# Mutating a helical minibinder against a Streptomyces plasmid stabilization protein

The target was a plasmid stabilization protein from Streptomyces: MSYRIELEPAALNAAARFLKEDPVGLKTVFDALDALAQEPRPGNSSAFGAYRRLRIGPYRALYEVDDETVRVIVLHLGRTQA

The starting design was a 68-residue minibinder: GEKEEERRRLQRNLGTALSAAEVGKRTYAAARASGSASGPLSLAVLKRYSRKVDIIIAVTRRRLRALQ

Folding the sequences together gives this model.
């Protein structure tokens, strides 16, 4: 079963910032997000209230899994800073 | 009501996604024209970004039509 990956506008806006600041890191983020299509609840993710949170190095994705419509909805992308 | 709130949210999302698509197009065109814009990796990631924007535009338009 392959889930469709949808980025909501807030996540798209964050990705645009990261594209300018860290294109190598954003490639890693996109690879990890695309991998959710085959495994929406991977080991580097955990429940986060009504959502799930995926850890990708310094990046975090907040997302939702809709098993009825077979979609992963990425609500937010963030980056932790030291 | 709930239907009107959803329509307004989808319209805002569509507007934001359309703006993101324009930024992506201009960024891609500038990168190609310069020939030196961060190399092949940056162009590849930019293409992936643009395709993700195109998908959400199409999905959002379909959902708006379903609410009419």
């Amino acid at each position: 079963m392959s889930y469709r990956i949808e980025l909501e506008p807030a996540a798209l806006n964050a990705a645009a910032r990261f594209l300018k600041e860290d294109p190598v890191g954003l490639k890693t983020v996109f690879d990890a997000l695309d991998a959710l299509a085959q495994e929406p609840r991977p080991g580097n993710s955990s429940a986060f209230g009504a959502y799930r949170r995926l850890r990708i190095g310094p990046y975090r994705a907040l997302y939702e899994v809709d098993d009825e419509t077979v979609r992963v909805i990425v609500l937010h992308l963030g980056r932790t800073q030291a | 009501g709930e239907k009107e709130e959803e329509r307004r949210r989808l319209q805002r999302n569509l507007g934001t996604a359309l703006s993101a698509a324009e930024v992506g197009k201009r960024t891609y065109a500038a990168a190609r024209a310069s020939g030196s814009a961060s190399g092949p990796l940056s162009l590849a990631v930019l293409k992936r970004y643009s395709r993700k924007v195109d998908i959400i535009i199409a999905v959002t338009r379909r959902r708006l039509r379903a609410l009419q």

The site was a largely helical face of the target. Its hydrophobic middle included Leu12, Ala15, Ala16, Leu19, Leu26 and Phe30. Pro9 and Glu6 lay toward one end, Pro23, Val24 and Lys27 toward the other, and the acidic Asp31 and Asp34 along an edge.

The starting binder laid its second helix across this face, presenting Leu41, Val45, Leu46, Tyr49 and Val53 and forming salt bridges through Arg48, Lys52 and Arg63. From its first helix, Asn13 and Thr16 touched target Pro9. All structures and outcomes here are computed predictions of the interface and its quality, unsupported by experiment. Every mutation was made in the binder, on the running best.

## p.Ala17Phe and p.Ile56Ala

Together, p.Ala17Phe and p.Ile56Ala were predicted to improve binding greatly over the starting design. In the first helix, Ala17 had made no lasting contact, whereas Phe17 reached target Glu8, Pro9 and Leu12. In the second, Ile56 had rested against target Glu6, while Ala56 only grazed target Leu12. The new ring probably buried more nonpolar surface, although neither mutation was tested alone. Both were carried forward.

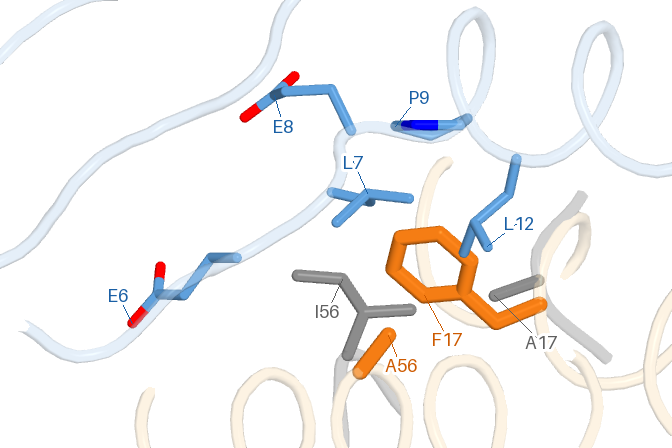
The p.Ala17Phe and p.Ile56Ala mutations, with old side chains gray, new ones orange, and target Glu6, Leu7, Glu8, Pro9 and Leu12 blue. Only one of the repeated predictions is pictured each time, with dashes for its possible hydrogen bonds; a bond that most other predictions lack is treated as absent in the text.

## p.Leu41Asn and p.Lys52Glu

Combining p.Leu41Asn with p.Lys52Glu gave a large predicted loss. Leu41 had covered target Val24 and Lys27, but the polar asparagine scarcely reached the latter. Lys52 had lain against target Phe30 and paired with target Asp34; glutamate broke that salt bridge and brought negative charge toward an acidic edge. Either change could have been costly, and neither was kept.

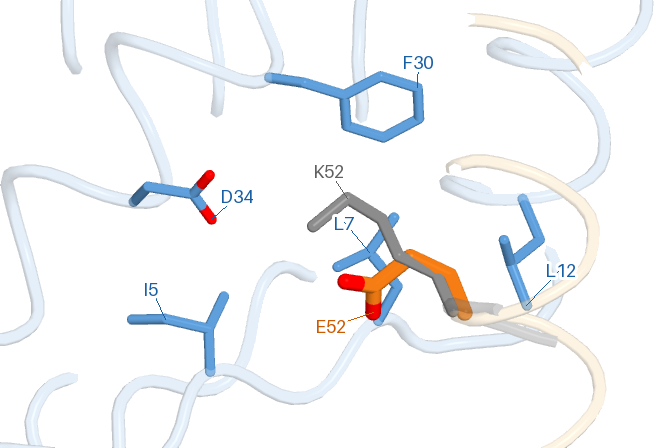
The p.Lys52Glu mutation with target Ile5, Leu7, Leu12, Phe30 and Asp34.

## p.Leu46Ala

On its own, p.Leu46Ala was predicted to strengthen binding. Alanine preserved the contact that leucine had made with target Leu19, and binder Thr27 and Tyr49 now reached that residue too. Binder Arg48 also gained a hydrogen bond to the backbone of target Phe30. The smaller side chain may have let both helices settle closer. This design became the running best.

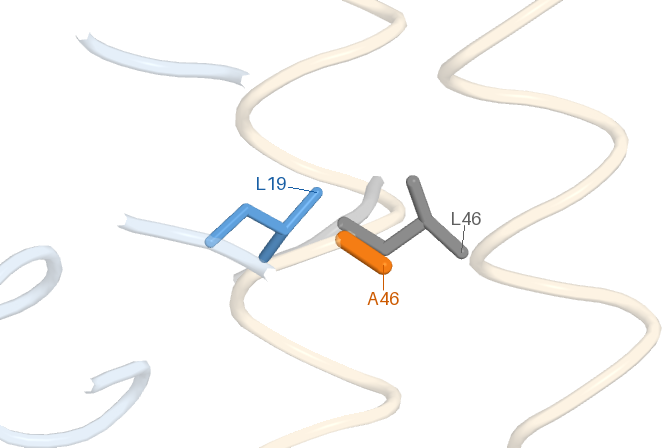
The p.Leu46Ala mutation beside target Leu19.

## p.Leu41Pro and p.Arg63Gln

The design carrying p.Leu41Pro and p.Arg63Gln was predicted to bind far more weakly. It could not be placed reliably on the target, so any explanation rests on the earlier contacts. Proline may have distorted the second helix where Leu41 had met target Val24 and Lys27, and neutral glutamine could not replace the salt bridge to target Glu6. The running best stood.

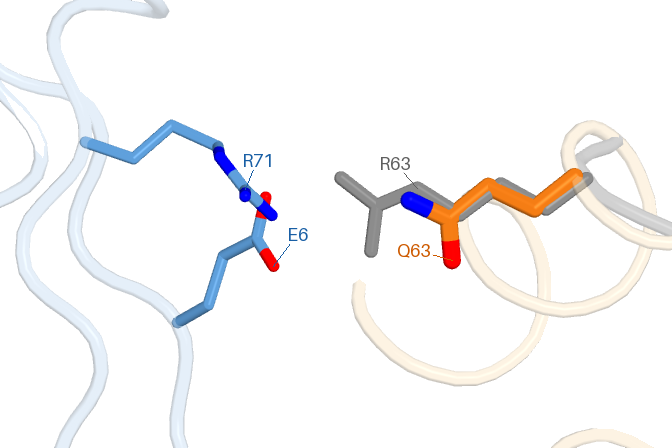
The p.Arg63Gln mutation, overlaid on the earlier pose, with target Glu6 and Arg71.

## p.Ala20Leu and p.Tyr49Phe

Pairing p.Ala20Leu with p.Tyr49Phe was predicted to boost binding. Leu20 extended from the first helix to target Leu12 and Asn13, where alanine had made no stable contact. Phe49 gave up tyrosine's hydrogen bond to the backbone of target Leu12 but remained seated among target Leu12, Ala15, Ala16, Leu19 and Phe30. The hydroxyl thus seemed dispensable, though the gain could not be assigned to either mutation. Both joined the running best.

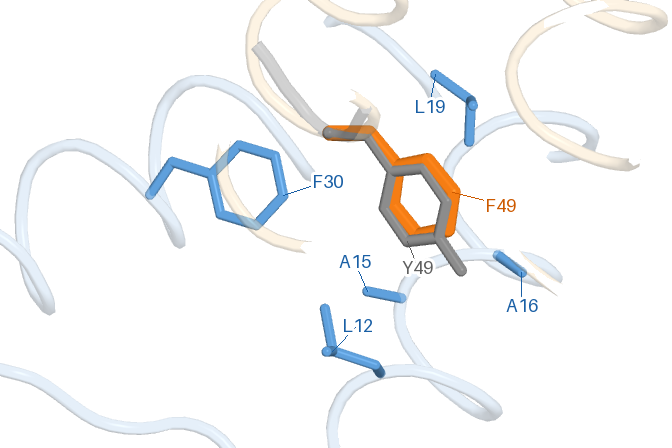
The p.Tyr49Phe mutation among target Leu12, Ala15, Ala16, Leu19 and Phe30.

## p.Thr16Ile

The single mutation p.Thr16Ile was predicted to impair binding severely. Thr16 had sat against target Pro9, but the binder now docked differently, with Ile16 at the other end of the site on target Pro23, Val24 and Lys27. Added hydrophobicity may have favored a competing arrangement, although the contacts do not explain so large an effect. Threonine was retained.

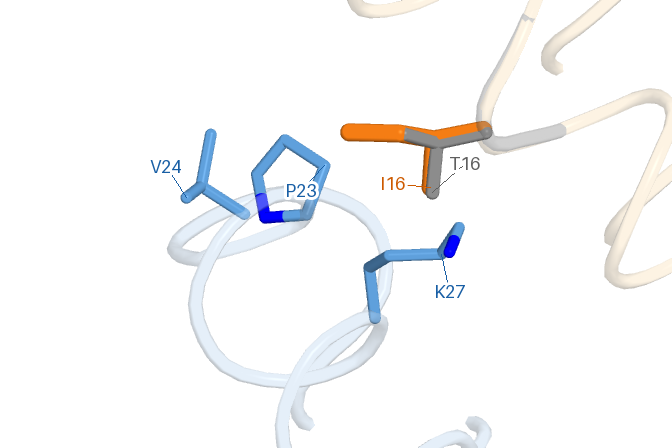
The p.Thr16Ile mutation with target Pro23, Val24 and Lys27, the old binder overlaid on the new pose.

## p.Leu20Arg and p.Leu41Ala

With p.Leu20Arg and p.Leu41Ala, the predicted loss was large. Arg20 formed a hydrogen bond to target Asn13 but lacked leucine's contact with target Leu12. Ala41 no longer reached target Val24 or Lys27. The new polar interaction apparently could not repay the nonpolar packing lost from both helices, and the design was set aside.

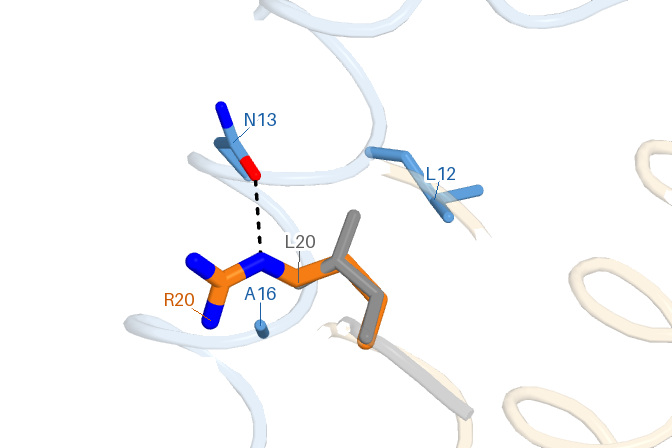
The p.Leu20Arg mutation with target Leu12, Asn13 and Ala16.

## p.Phe49Glu

Introducing p.Phe49Glu was predicted to diminish binding sharply. Phe49 had filled the hydrophobic middle of the site, between target Leu12, Leu19 and Phe30. Glu49 held no lasting contact, and the binder adopted another pose. Burying a carboxylate without a partner is expensive, which probably made the original arrangement unfavorable. Phenylalanine stayed.

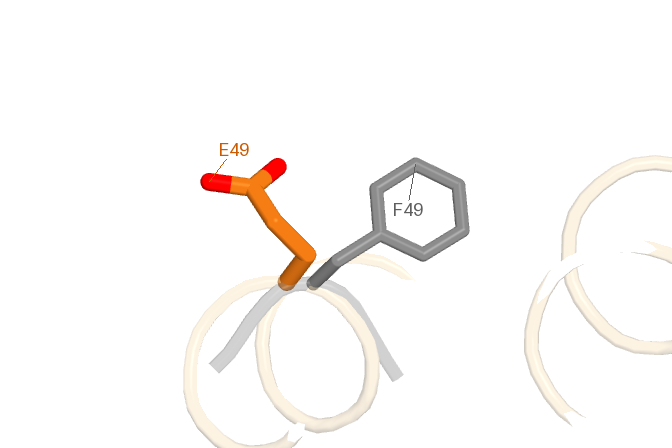
The p.Phe49Glu mutation, the old binder overlaid on the new pose, with no target residue near enough to draw.

## p.Thr27Trp and p.Ala56Leu

The mutations p.Thr27Trp and p.Ala56Leu were predicted to weaken binding greatly. No trustworthy model of the complex emerged. Binder Thr27 had touched target Leu19, and binder Ala56 had lain just within reach of target Leu12. Larger side chains may have crowded either spot, and neither was adopted.

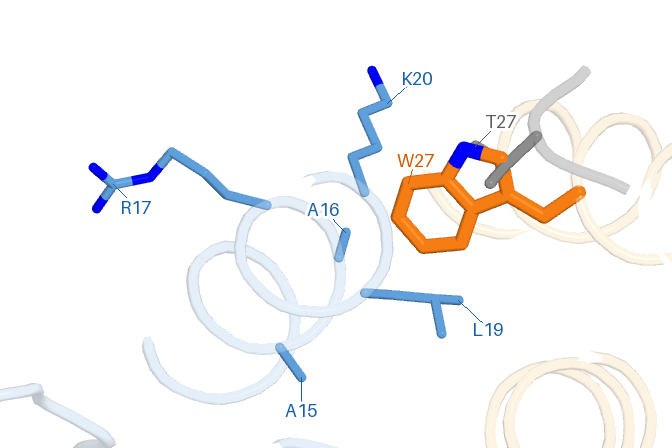
The p.Thr27Trp mutation with target Ala15, Ala16, Arg17, Leu19 and Lys20.

## p.Phe49Tyr and p.Arg63Met

A design with p.Phe49Tyr and p.Arg63Met was predicted to bind much more weakly. In its altered pose, Tyr49 had no stable contact, while Met63 took over target Leu12, Ala15, Ala16 and Phe30. Tyrosine had occupied that patch in earlier designs, so exchanging arginine's salt bridge to target Glu6 for a hydrophobic side chain was a plausible, though unisolated, cause. The running best was unchanged.

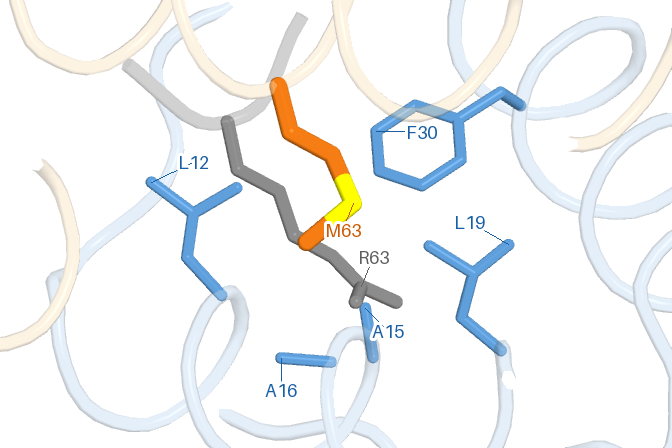
The p.Arg63Met mutation with target Leu12, Ala15, Ala16, Leu19 and Phe30, the old binder overlaid on the new pose.

## p.Ser42Leu and p.Ala56Trp

Adding p.Ser42Leu and p.Ala56Trp produced a large predicted loss. Leu42 rested on target Pro23, which serine had only brushed. Trp56 lay against target Glu8 and Leu12 and hydrogen-bonded to the backbone of target Leu7. However, binder Asn13 and Thr16 lost target Pro9, and binder Phe17 lost target Glu8. The bulky indole may have made its contacts by displacing the first helix. Both mutations were dropped.

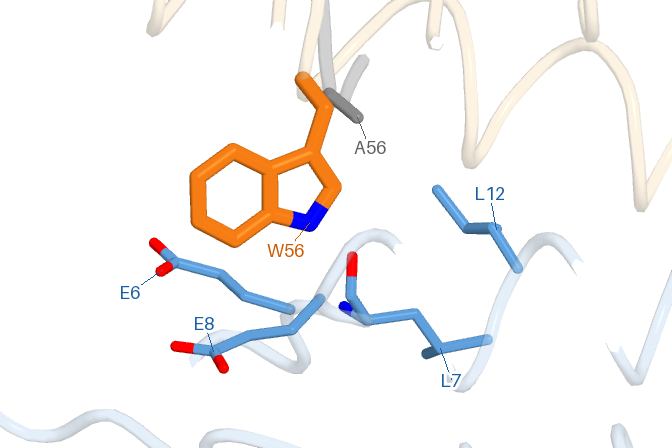
The p.Ala56Trp mutation with target Glu6, Leu7, Glu8 and Leu12.

## p.Phe17Tyr

The mutation p.Phe17Tyr left predicted binding essentially unchanged. Tyrosine kept the ring's contacts with target Glu8, Pro9 and Leu12 and added a hydrogen bond to the backbone of target Leu7. That bond perhaps only offset the cost of removing the hydroxyl from water. The running best kept Phe17.

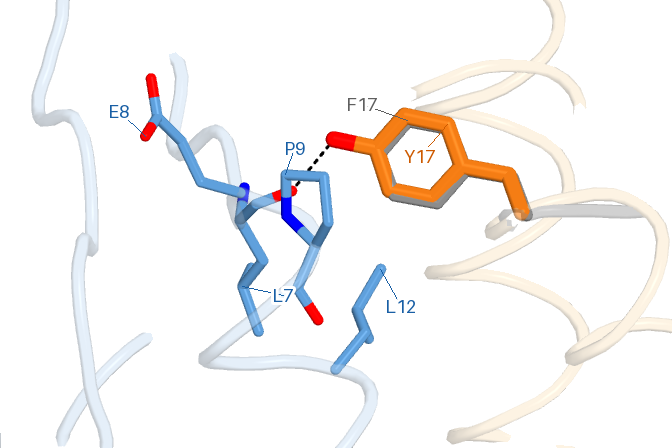
The p.Phe17Tyr mutation with target Leu7, Glu8, Pro9 and Leu12.

## p.Val45Tyr and p.Ala56Val

Made together, p.Val45Tyr and p.Ala56Val were predicted to impair binding greatly. Val45 had nestled among target Leu19, Leu26 and Lys27, but Tyr45 found no steady partner. The binder had moved, taking position 56 from the vicinity of target Leu12 to target Phe48, Tyr51 and Leu62, outside the original site. Extra bulk at either position may have prevented the earlier fit, and neither mutation was kept.

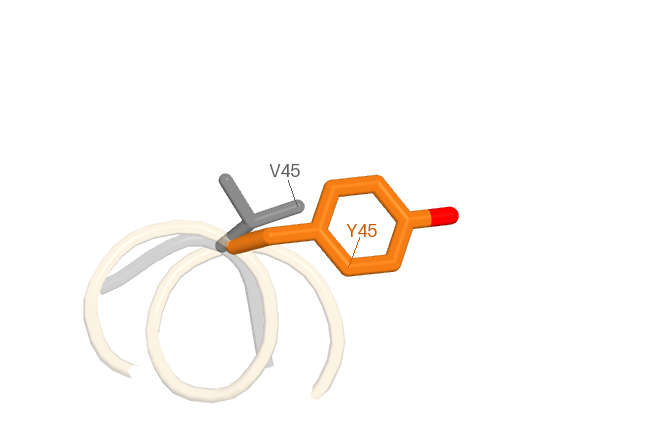
The p.Val45Tyr mutation, the old binder overlaid on the new pose, with no target residue near enough to draw.

## p.Val45Phe and p.Arg48Ala

The pair p.Val45Phe and p.Arg48Ala was predicted to diminish binding. Phe45 kept target Lys27 but exchanged target Leu19 and Leu26 for Pro23 and Val24, while binder Leu41 and Ala46 lost their packing. Ala48 only skimmed target Lys27 and Phe30 and could not form arginine's salt bridges with target Asp31 and Asp34. Both an ill-fitting ring and the lost charge pairing may have contributed. The running best stood.

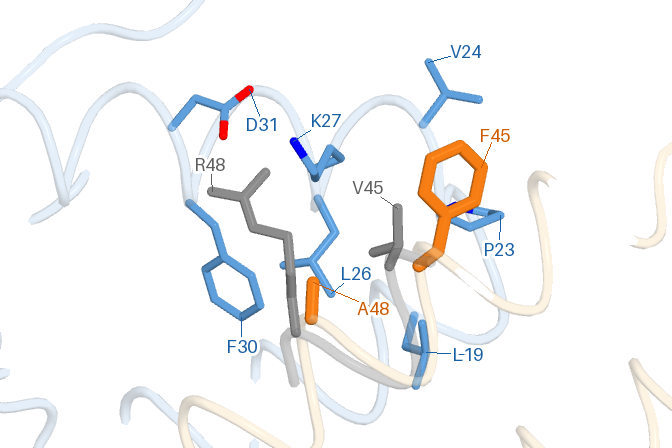
The p.Val45Phe and p.Arg48Ala mutations with target Leu19, Pro23, Val24, Leu26, Lys27, Phe30 and Asp31.

## p.Leu41Lys and p.Val45Met

For p.Leu41Lys with p.Val45Met, the outcome was a large predicted loss. Both positions left the region around target Lys27 as the binder docked anew, with Lys41 on target Pro9 and Met45 on target Pro9, Leu12 and Asn13. A positive charge facing target Lys27 may have disfavored the old pose, though methionine's part was unresolved. The design was not carried forward.

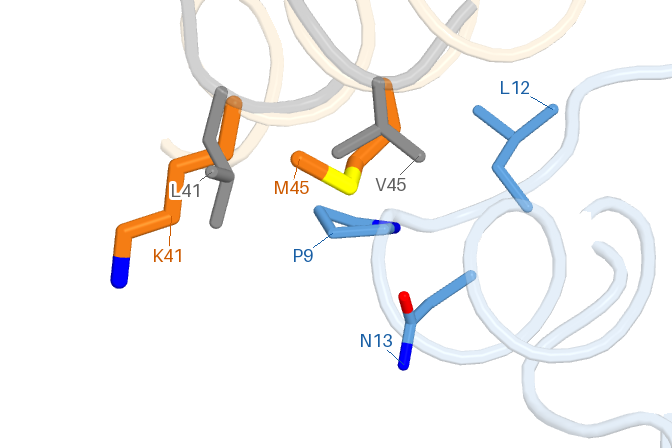
The p.Val45Met and p.Leu41Lys mutations with target Pro9, Leu12 and Asn13, the old binder overlaid on the new pose.

## p.Thr27Val and p.Val45Leu

With p.Thr27Val and p.Val45Leu, the design was predicted to bind about as tightly as the running best. Val27, similar in shape to threonine, kept target Leu19 and added Lys20. Leu45 retained valine's partners and added target Pro23 and Phe30, but binder Ala46 lost target Leu19. These modest aliphatic replacements seemed to be tolerated without net benefit, and they were not adopted.

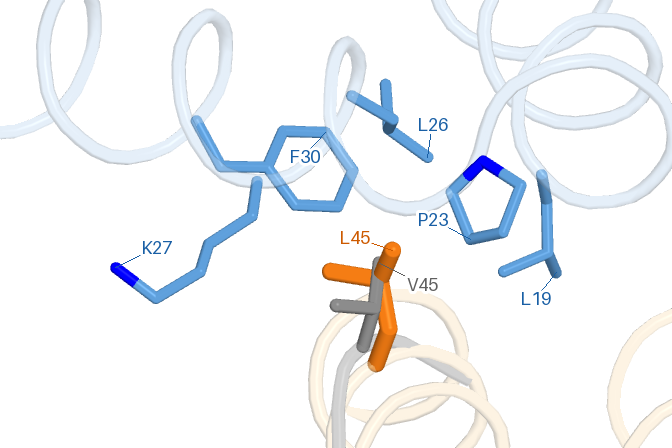
The p.Val45Leu mutation with target Leu19, Pro23, Leu26, Lys27 and Phe30.

## p.Lys52Phe and p.Arg63Pro

Combining p.Lys52Phe and p.Arg63Pro was predicted to weaken binding severely. The binder's placement was too uncertain for its contacts to be read. The mutations removed the charges that had paired with target Asp34 and Glu6, and proline may also have disrupted the end of the second helix. Neither was retained.

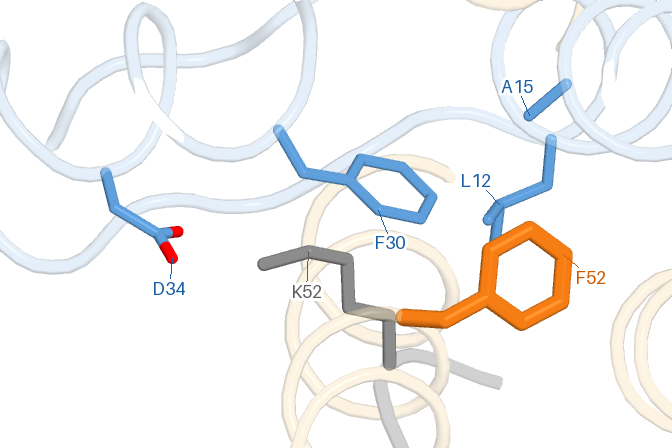
The p.Lys52Phe mutation, overlaid on the earlier pose, with target Leu12, Ala15, Phe30 and Asp34.

## The design with p.Ala17Phe, p.Ala20Leu, p.Leu46Ala, p.Tyr49Phe and p.Ile56Ala

The best design overall carried these five mutations: GEKEEERRRLQRNLGTFLSLAEVGKRTYAAARASGSASGPLSLAVAKRFSRKVDIAIAVTRRRLRALQ

It was predicted to bind far more tightly than the starting design, and its interface was modelled with confidence.

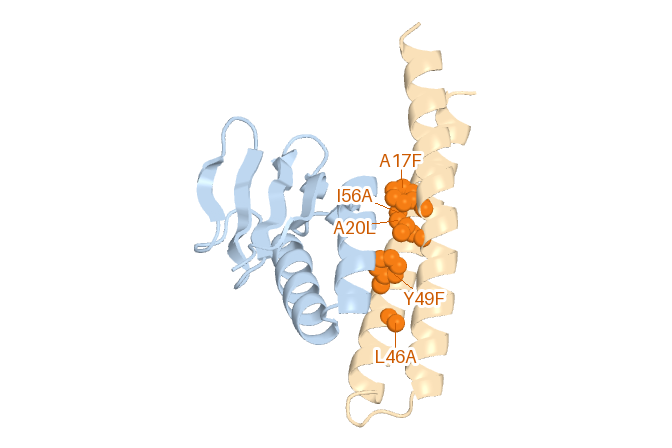
The whole final complex, with the target pale blue, the binder pale orange and side chains that differ from the start as orange spheres.

The predictions favored a binder that covered the target's hydrophobic face with both helices. On the second helix, this meant Phe49 in the central patch, valine or leucine at position 45, and Leu41 against target Val24 and Lys27. On the first, it meant phenylalanine or tyrosine at position 17 and Leu20 around target Leu12, with Thr16 beside target Pro9. Compact residues were preferred alongside them: alanine at binder positions 46 and 56, and threonine or valine at 27. At the rim, the favored designs kept binder Arg48, Lys52 and Arg63 to pair with the target's acidic Asp31, Asp34 and Glu6.

The predictions argued most directly against glutamate at binder position 49 and isoleucine at 16. Paired mutations, whose effects could not be separated, also suggested avoiding aromatic rings at 45, bulk at 27 or 56, small or polar residues at 41, arginine at 20, proline within the second helix, and removal of the positive charges at the rim.